Interviewer: The target is an Rpn family recombination-promoting nuclease/putative transposase from a Deltaproteobacteria bacterium: MSMPELKDAKDALEDLSAKDEAREIARLREKARLDMDSIMANAKKEGRAEGLAEGEAKGRAEGEAKGRAEQSLLLLKKLLSDAVTSALSNAHLAELTGLTEAEVARERAERSK

The starting design is a 76-residue minibinder: MSEEEKKELEKIEKTEKKIEKLLGKVASSPLMNSLHSTLQWLKDEFIEEDDPVTKLLIFRNFRRVAKFFIRLAEAS

Here is the predicted structure of the unmutated complex.
């Protein structure tokens, strides 16, 4: 395939993703850490301190995963609301959204209710 | 909008423009048209979102859809 428009689009895509992924991951991790600091401050006020270190690490990881999952789910819902893209396989929808096939199948089942 | 977010938007707009030109050169299909519409929707969501972390997540979704579109165009 020697189409110049294809090469131009591939070059633009590569430029789009270059250095920004590392910065994006760092931003997501920092947001999760700040959310956990809030939870820890409240837990110290109300409860036992022994579990706080474990809760902080777990909350940070969950905050990052929640933010990513929310945006991926919004995209999946958009794709499933379109008559054409909703016909894509669960594997292709997973690729498009960054979700697993199981997560795609779950959302598709929820929409059938 | 921060300077980083302006640069991210410029990259999104450049990519969407190149994809639009590519769409005009390949045998278009309902799927390619729907994915192009989804890319436009993601660009609008990026512009309208105020939270910098959420903007970056939208940016990543835009890239995934763009990559899928380009792969379809390459195979067609």
């Amino acid at each position: 395939m020697s189409m110049p428009e294809l090469k131009d689009a591939k070059d633009a895509l590569e430029d789009l993703s270059a250095k920004d992924e590392a910065r994006e991951i760092a931003r997501l991790r920092e947001k999760a850490r700040l959310d956990m600091d809030s939870i820890m401050a409240n837990a110290k006020k109300e409860g036992r301190a022994e579990g706080l270190a474990e809760g902080e690490a777990k909350g940070r990881a969950e905050g990052e995963a929640k933010g990513r999952a929310e945006q991926s789910l919004l995209l999946l819902k958009k794709l499933l609301s379109d008559a054409v893209t909703s016909a894509l396989s669960n594997a292709h929808l997973a690729e498009l959204t960054g979700l697993t096939e199981a997560e795609v199948a779950r959302e598709r089942a929820e929409r059938s209710k | 909008m921060s300077e980083e977010e302006k640069k991210e938007l410029e990259k999104i707009e450049k990519t969407e423009k190149k994809i639009e030109k590519l769409l005009g050169k390949v045998a278009s299909s309902p799927l390619m048209n729907s994915l192009h519409s989804t890319l436009q929707w993601l660009k609008d969501e990026f512009i309208e979102e105020d939270d910098p972390v959420t903007k970056l997540l939208i940016f990543r979704n835009f890239r995934r859809v763009a990559k899928f579109f380009i792969r379809l165009a390459e195979a067609s």

How does it sit?

Designer: Every structure and binding outcome here comes from computation rather than experiment. I flag target residues as such; all others are the binder's. Helix 1 follows the target's N-terminal stretch, helix 2 lies along target residues L75 to L96, and helix 3 reaches both regions.

Interviewer: The first trial is E4S+K18R. What happens?

Designer: The pair is predicted to be tolerated, with no real gain, so the start remains the working design. In helix 1, serine gives up E4's salt bridges to target R23 and R27. R18 gains a hydrogen bond to the backbone of target D8 but leaves target A12.

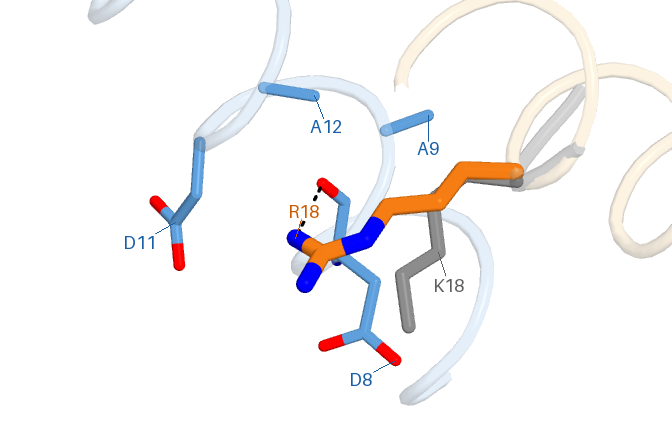
K18R near target D8, A9, D11 and A12, with the old side chain gray, the new one orange and target residues blue. In every panel, a dashed line is a polar contact in that particular model; the text counts only contacts that most of the models share.

Interviewer: What about K18P+L22F?

Designer: Predicted binding is about unchanged, and neither edit stays. Position 18 moves from target D8, A9 and A12 to target E5 and D8, while position 22 trades target E5 for target M3. Proline usually strains a helix, so this stretch may contribute little.

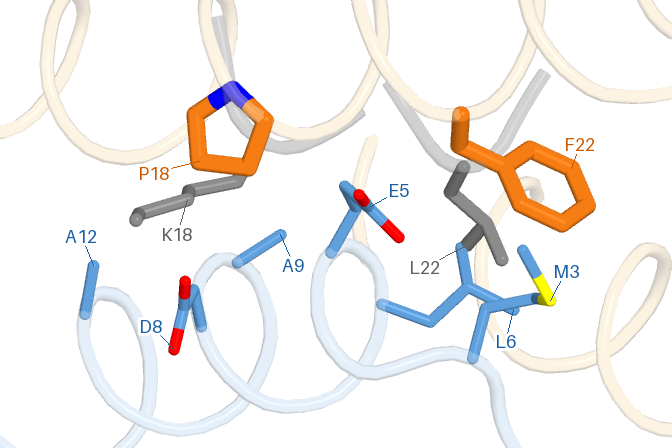
K18P+L22F beside target M3, E5, L6, D8, A9 and A12.

Interviewer: And E4S+K11R?

Designer: These edits are predicted to be tolerated, leaving the working design as it is. S4 replaces its salt bridges with a hydrogen bond to target E24. R11 loses touch with target D15 but preserves lysine's positive charge and its salt bridge to target D20.

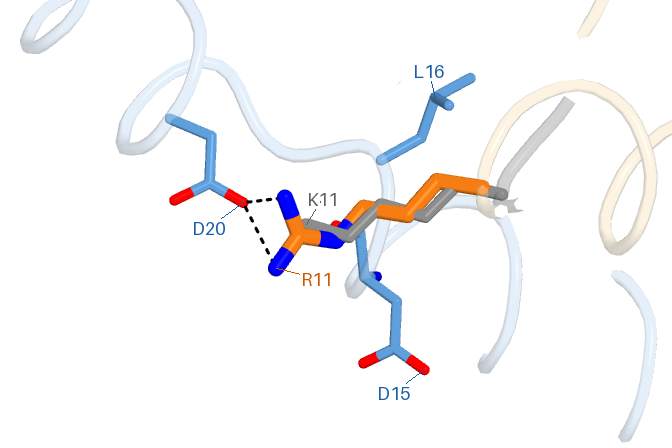
K11R with target D15, L16 and D20.

Interviewer: How does L57F+R60E fare in helix 3?

Designer: It is expected to enhance affinity and becomes the working design. F57 keeps leucine's contacts with target G67, R68 and Q71, exchanging target L28 for target E64. R60 pairs with target E24 but sits near the positive target R68, whereas E60 forms a salt bridge with that arginine. Relief of repulsion or the broader aromatic surface could be responsible; the trial cannot separate them.

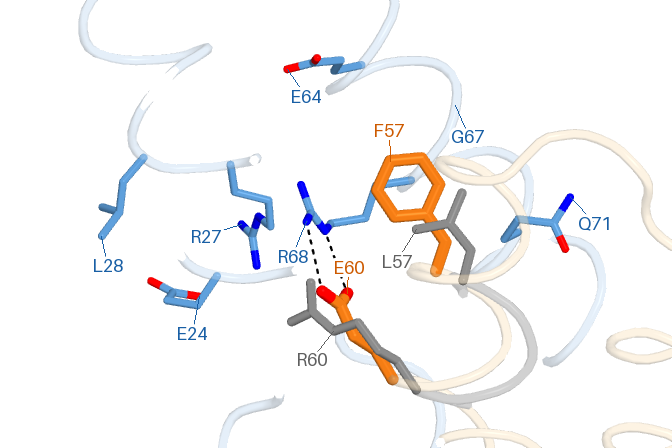
L57F+R60E among target E24, R27, L28, E64, G67, R68 and Q71.

Interviewer: What does T38I+T54K do?

Designer: Expected affinity holds about level, so both are set aside. In helix 2, T38 only grazes target L75 and L79, while isoleucine rests against target K78 and L79. Lysine at 54 loosens the contact with target Q71, perhaps offsetting that.

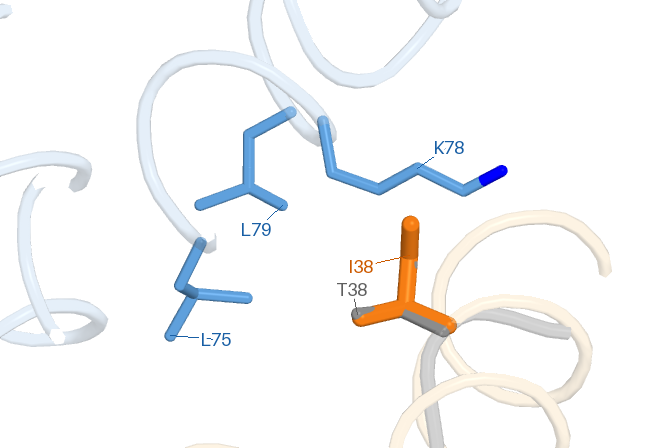
T38I beside target L75, K78 and L79.

Interviewer: And L35N+F57V+R64F?

Designer: This is predicted to be severely damaging and is dropped. Polar N35 largely loses leucine's fit against target T85 and L96, and the smaller V57 no longer reaches target E64 or G67. R64 lies along target L96, T97 and G98, hydrogen-bonding to the backbone of target T97; phenylalanine merely brushes target L96. The pose shifts too, and no single edit can be blamed.

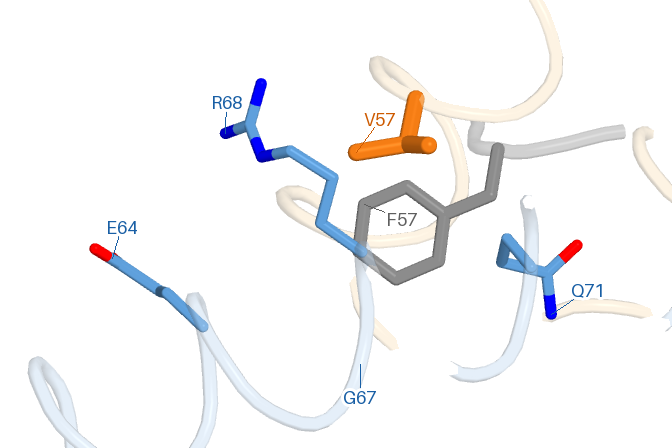
F57V with target E64, G67, R68 and Q71.

Interviewer: What comes of I19D+I58A+E74D?

Designer: The set is predicted to be tolerated, though it is not carried forward. Position 19 has no lasting contact either way, and position 58 still just skims target Q71. The shorter D74 loses target L6 and the salt bridge to target K10. The binder adopts a different pose, which makes these contacts hard to interpret.

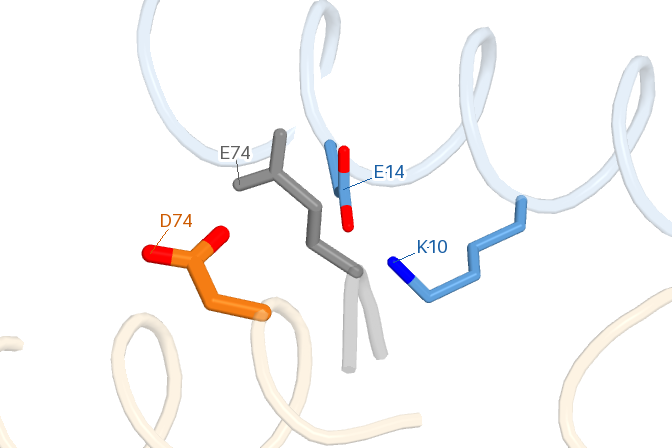
E74D near target K10 and E14, with the old binder laid onto the new pose.

Interviewer: How about V53E+L56K+F62Y?

Designer: It is predicted to boost binding, and all three edits join the working design. The contacts do not explain why. Position 53, previously without a stable partner, puts a negative charge near target E64. Position 56 leaves target R23 and puts a positive charge near target R68. Position 62 loses its contact with target L16.

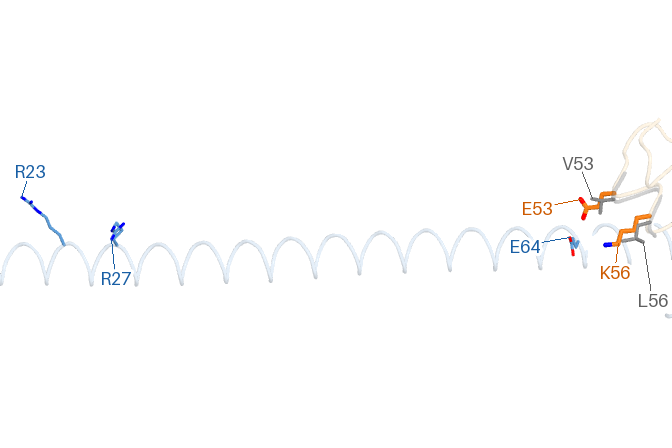
V53E+L56K with target R23, R27 and E64.

Interviewer: What happens with L31A+F57M+R64A?

Designer: The combination is expected to reduce affinity, so the working design stands. L31 nestles against target V84 and L88, a hydrophobic patch that alanine hardly reaches. M57 loses target E64, and A64 loses the hydrogen bond to target T97 along with most of its packing. Less buried surface is a plausible cause.

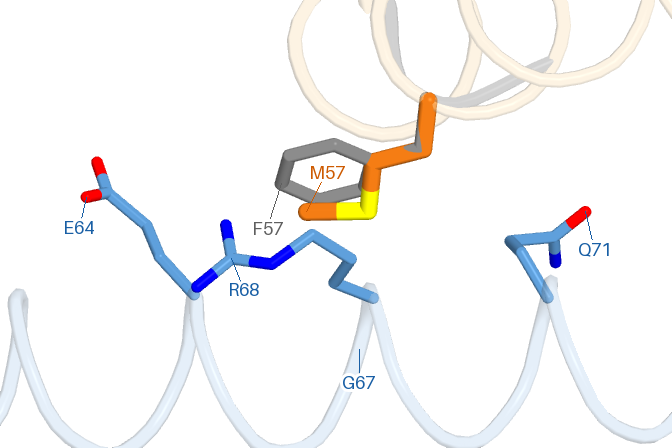
F57M near target E64, G67, R68 and Q71, with the old binder laid onto the new pose.

Interviewer: And P30F+N61Y?

Designer: That pair is predicted to diminish binding sharply and is discarded. F30 still meets target V84. N61 hydrogen-bonds to the backbone of target Q71; tyrosine instead bonds to target S72 and the backbone of target R68. Meanwhile L35 loses target L96 and F57 loses target E64, suggesting that added bulk disturbs the surrounding fit.

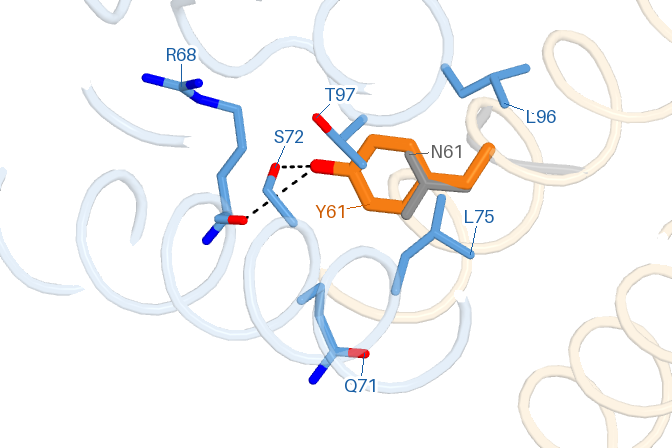
N61Y among target R68, Q71, S72, L75, L96 and T97, with the old binder laid onto the new pose.

Interviewer: What does P30D+E60L+R64K give?

Designer: It is predicted to be damaging and is not kept. D30 stays against target V84, but L60 cannot form the salt bridge to target R68. K64 retains only target L96, hinting that positive charge alone cannot replace arginine's reach and hydrogen bonding.

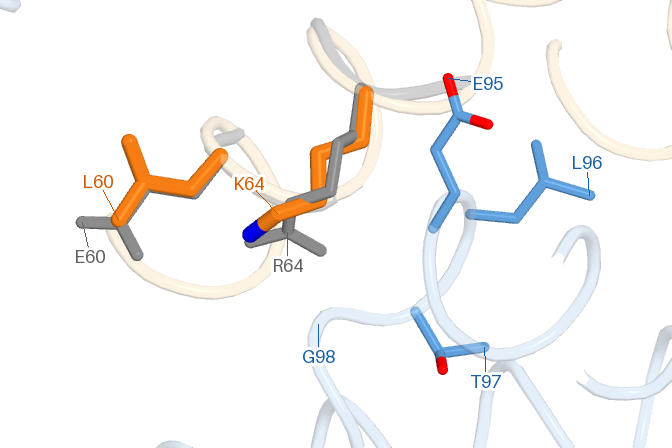
E60L+R64K with target E95, L96, T97 and G98, the old binder laid onto the new pose.

Interviewer: How does I58F+R64P do?

Designer: It is expected to reduce affinity greatly, so neither edit stays. F58 gains fuller contact with target Q71 and L74, but P64 loses target T97 and G98. Proline may also distort helix 3, which would fit neighbouring V65 losing target L75.

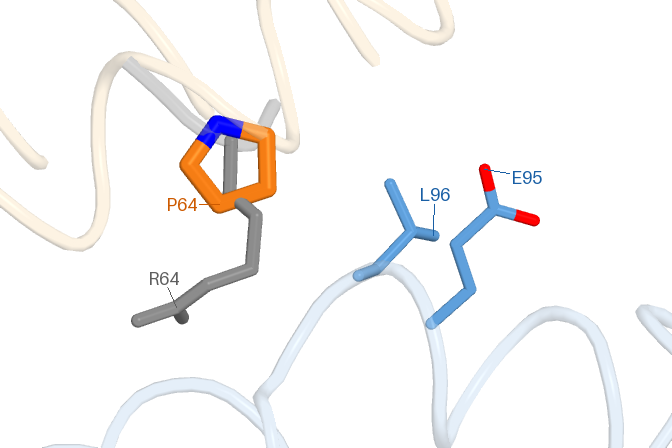
R64P near target E95 and L96, with the old binder laid onto the new pose.

Interviewer: And E53K+E60Q?

Designer: Together they are predicted to be tolerated, without displacing the working design. K53 removes the like-charge pairing with target E64, while neutral Q60 gives up the salt bridge to target R68. Either the effects cancel or that bridge matters little.

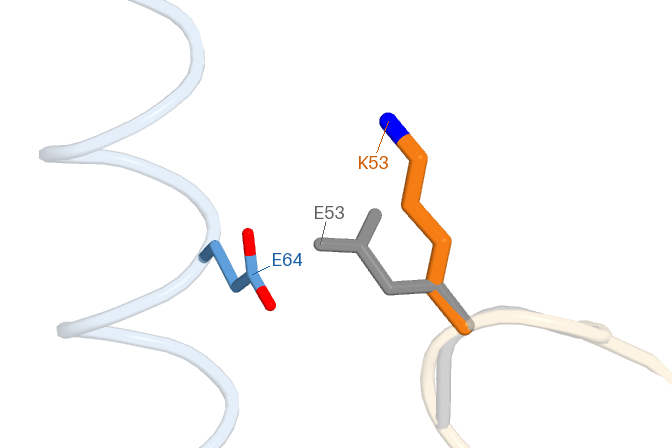
E53K beside target E64.

Interviewer: What about P30A+L31N+T54L?

Designer: This trial is predicted to be highly damaging, and its edits are dropped. A30 keeps target V84, N31 loses target L88, and position 54 moves from target Q71 to target G67 and R68. A polar side chain at 31 probably suits the hydrophobic patch poorly, though that edit is not isolated.

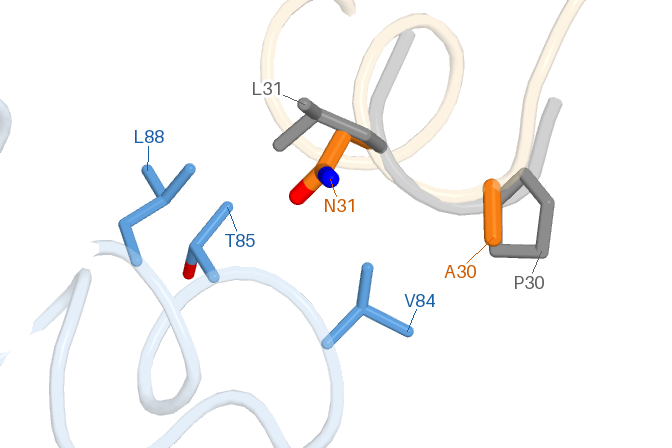
P30A+L31N near target V84, T85 and L88, with the old binder laid onto the new pose.

Interviewer: How does P30K+T38D+E53R fare?

Designer: It is predicted to diminish binding drastically and is rejected. No reliable pose emerges, so the new contacts are unknown. In the working design, P30 meets target V84, T38 lies near target L75 and L79, and E53 is near target E64. Placing charges beside the nonpolar residues may be costly.

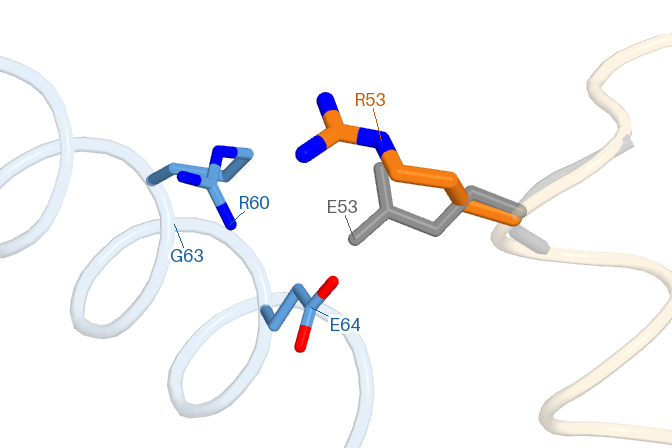
E53R near target R60, G63 and E64, with the variant laid onto the earlier design's pose.

Interviewer: And E53I+E60Y+R64I?

Designer: These are expected to reduce affinity and are left behind. I53 removes the charge near target E64, but Y60 loses the bridge to target R68, and I64 holds only target L96. The pose shifts, and F68 loses target E95. Hydrophobic replacements apparently fail to repay the lost polar contacts.

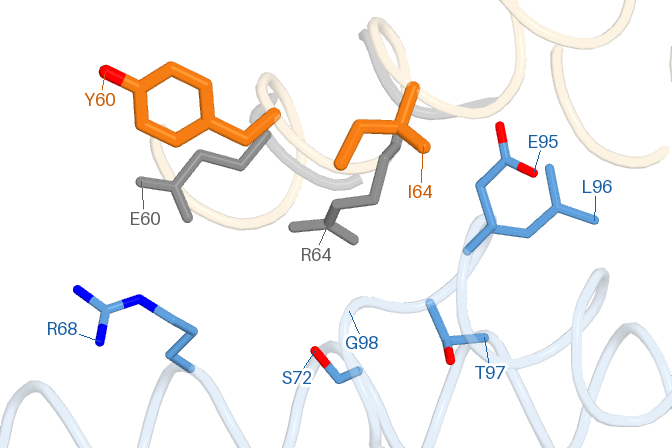
E60Y+R64I with target R68, S72, E95, L96, T97 and G98.

Interviewer: What happens with L31Q+E53K+F57V?

Designer: It is predicted to diminish binding, so the working design is unchanged. Q31 loses target L88, V57 loses target E64 and G67, and K53 meets another like charge in target R60. N61 also loses its hydrogen bond to target Q71. Thinner packing at 31 and 57 may contribute.

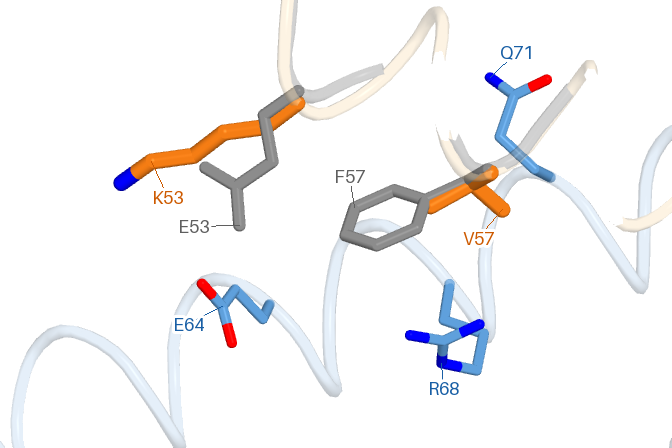
E53K+F57V near target E64, R68 and Q71, with the old binder laid onto the new pose.

Interviewer: Which design is best overall?

Designer: The one carrying V53E+L56K+L57F+R60E+F62Y, which is expected to enhance affinity greatly over the start: MSEEEKKELEKIEKTEKKIEKLLGKVASSPLMNSLHSTLQWLKDEFIEEDDPETKKFIFENYRRVAKFFIRLAEAS

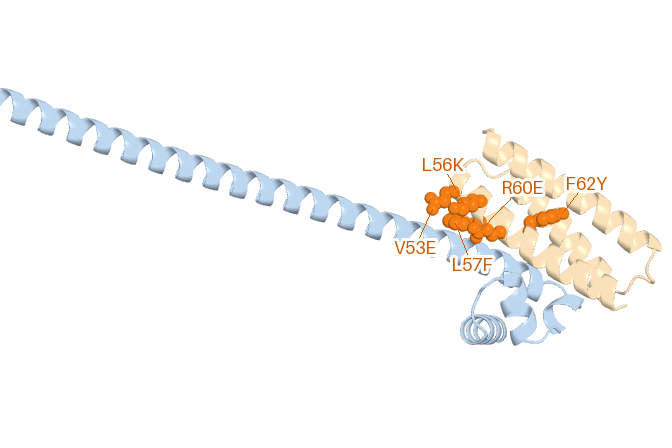
The whole final complex, target pale blue and binder pale orange, with side chains that differ from the start as orange spheres.

Interviewer: What does this target want from a binder?

Designer: The predictions favor helices 2 and 3 lying against the target from its E64 to its G98, a confidently modelled interface without helix 1. They favor leucines at 31 and 35 over target V84, T85, L88 and L96, with hydrophobic W41, L42 and V65 around target L75. Aromatic F57 covers target E64 to Q71, and F68 covers target H92, E95 and L96.

The modelled polar anchors are compact N61 and long R64, both bonding to target backbone, plus S34 with target D82 and R71 with target E95. Facing target R68, position 60 appears to suit an acidic or neutral polar side chain. Positions 34, 41, 42, 65, 68 and 71 are never edited, so their roles rest on structure alone.

Because the edits come in groups, blame is tentative. Still, the predictions argue against replacing R64, shrinking F57, enlarging N61, putting small or polar residues at 31 and 35, or adding charge beside the target's hydrophobic patches.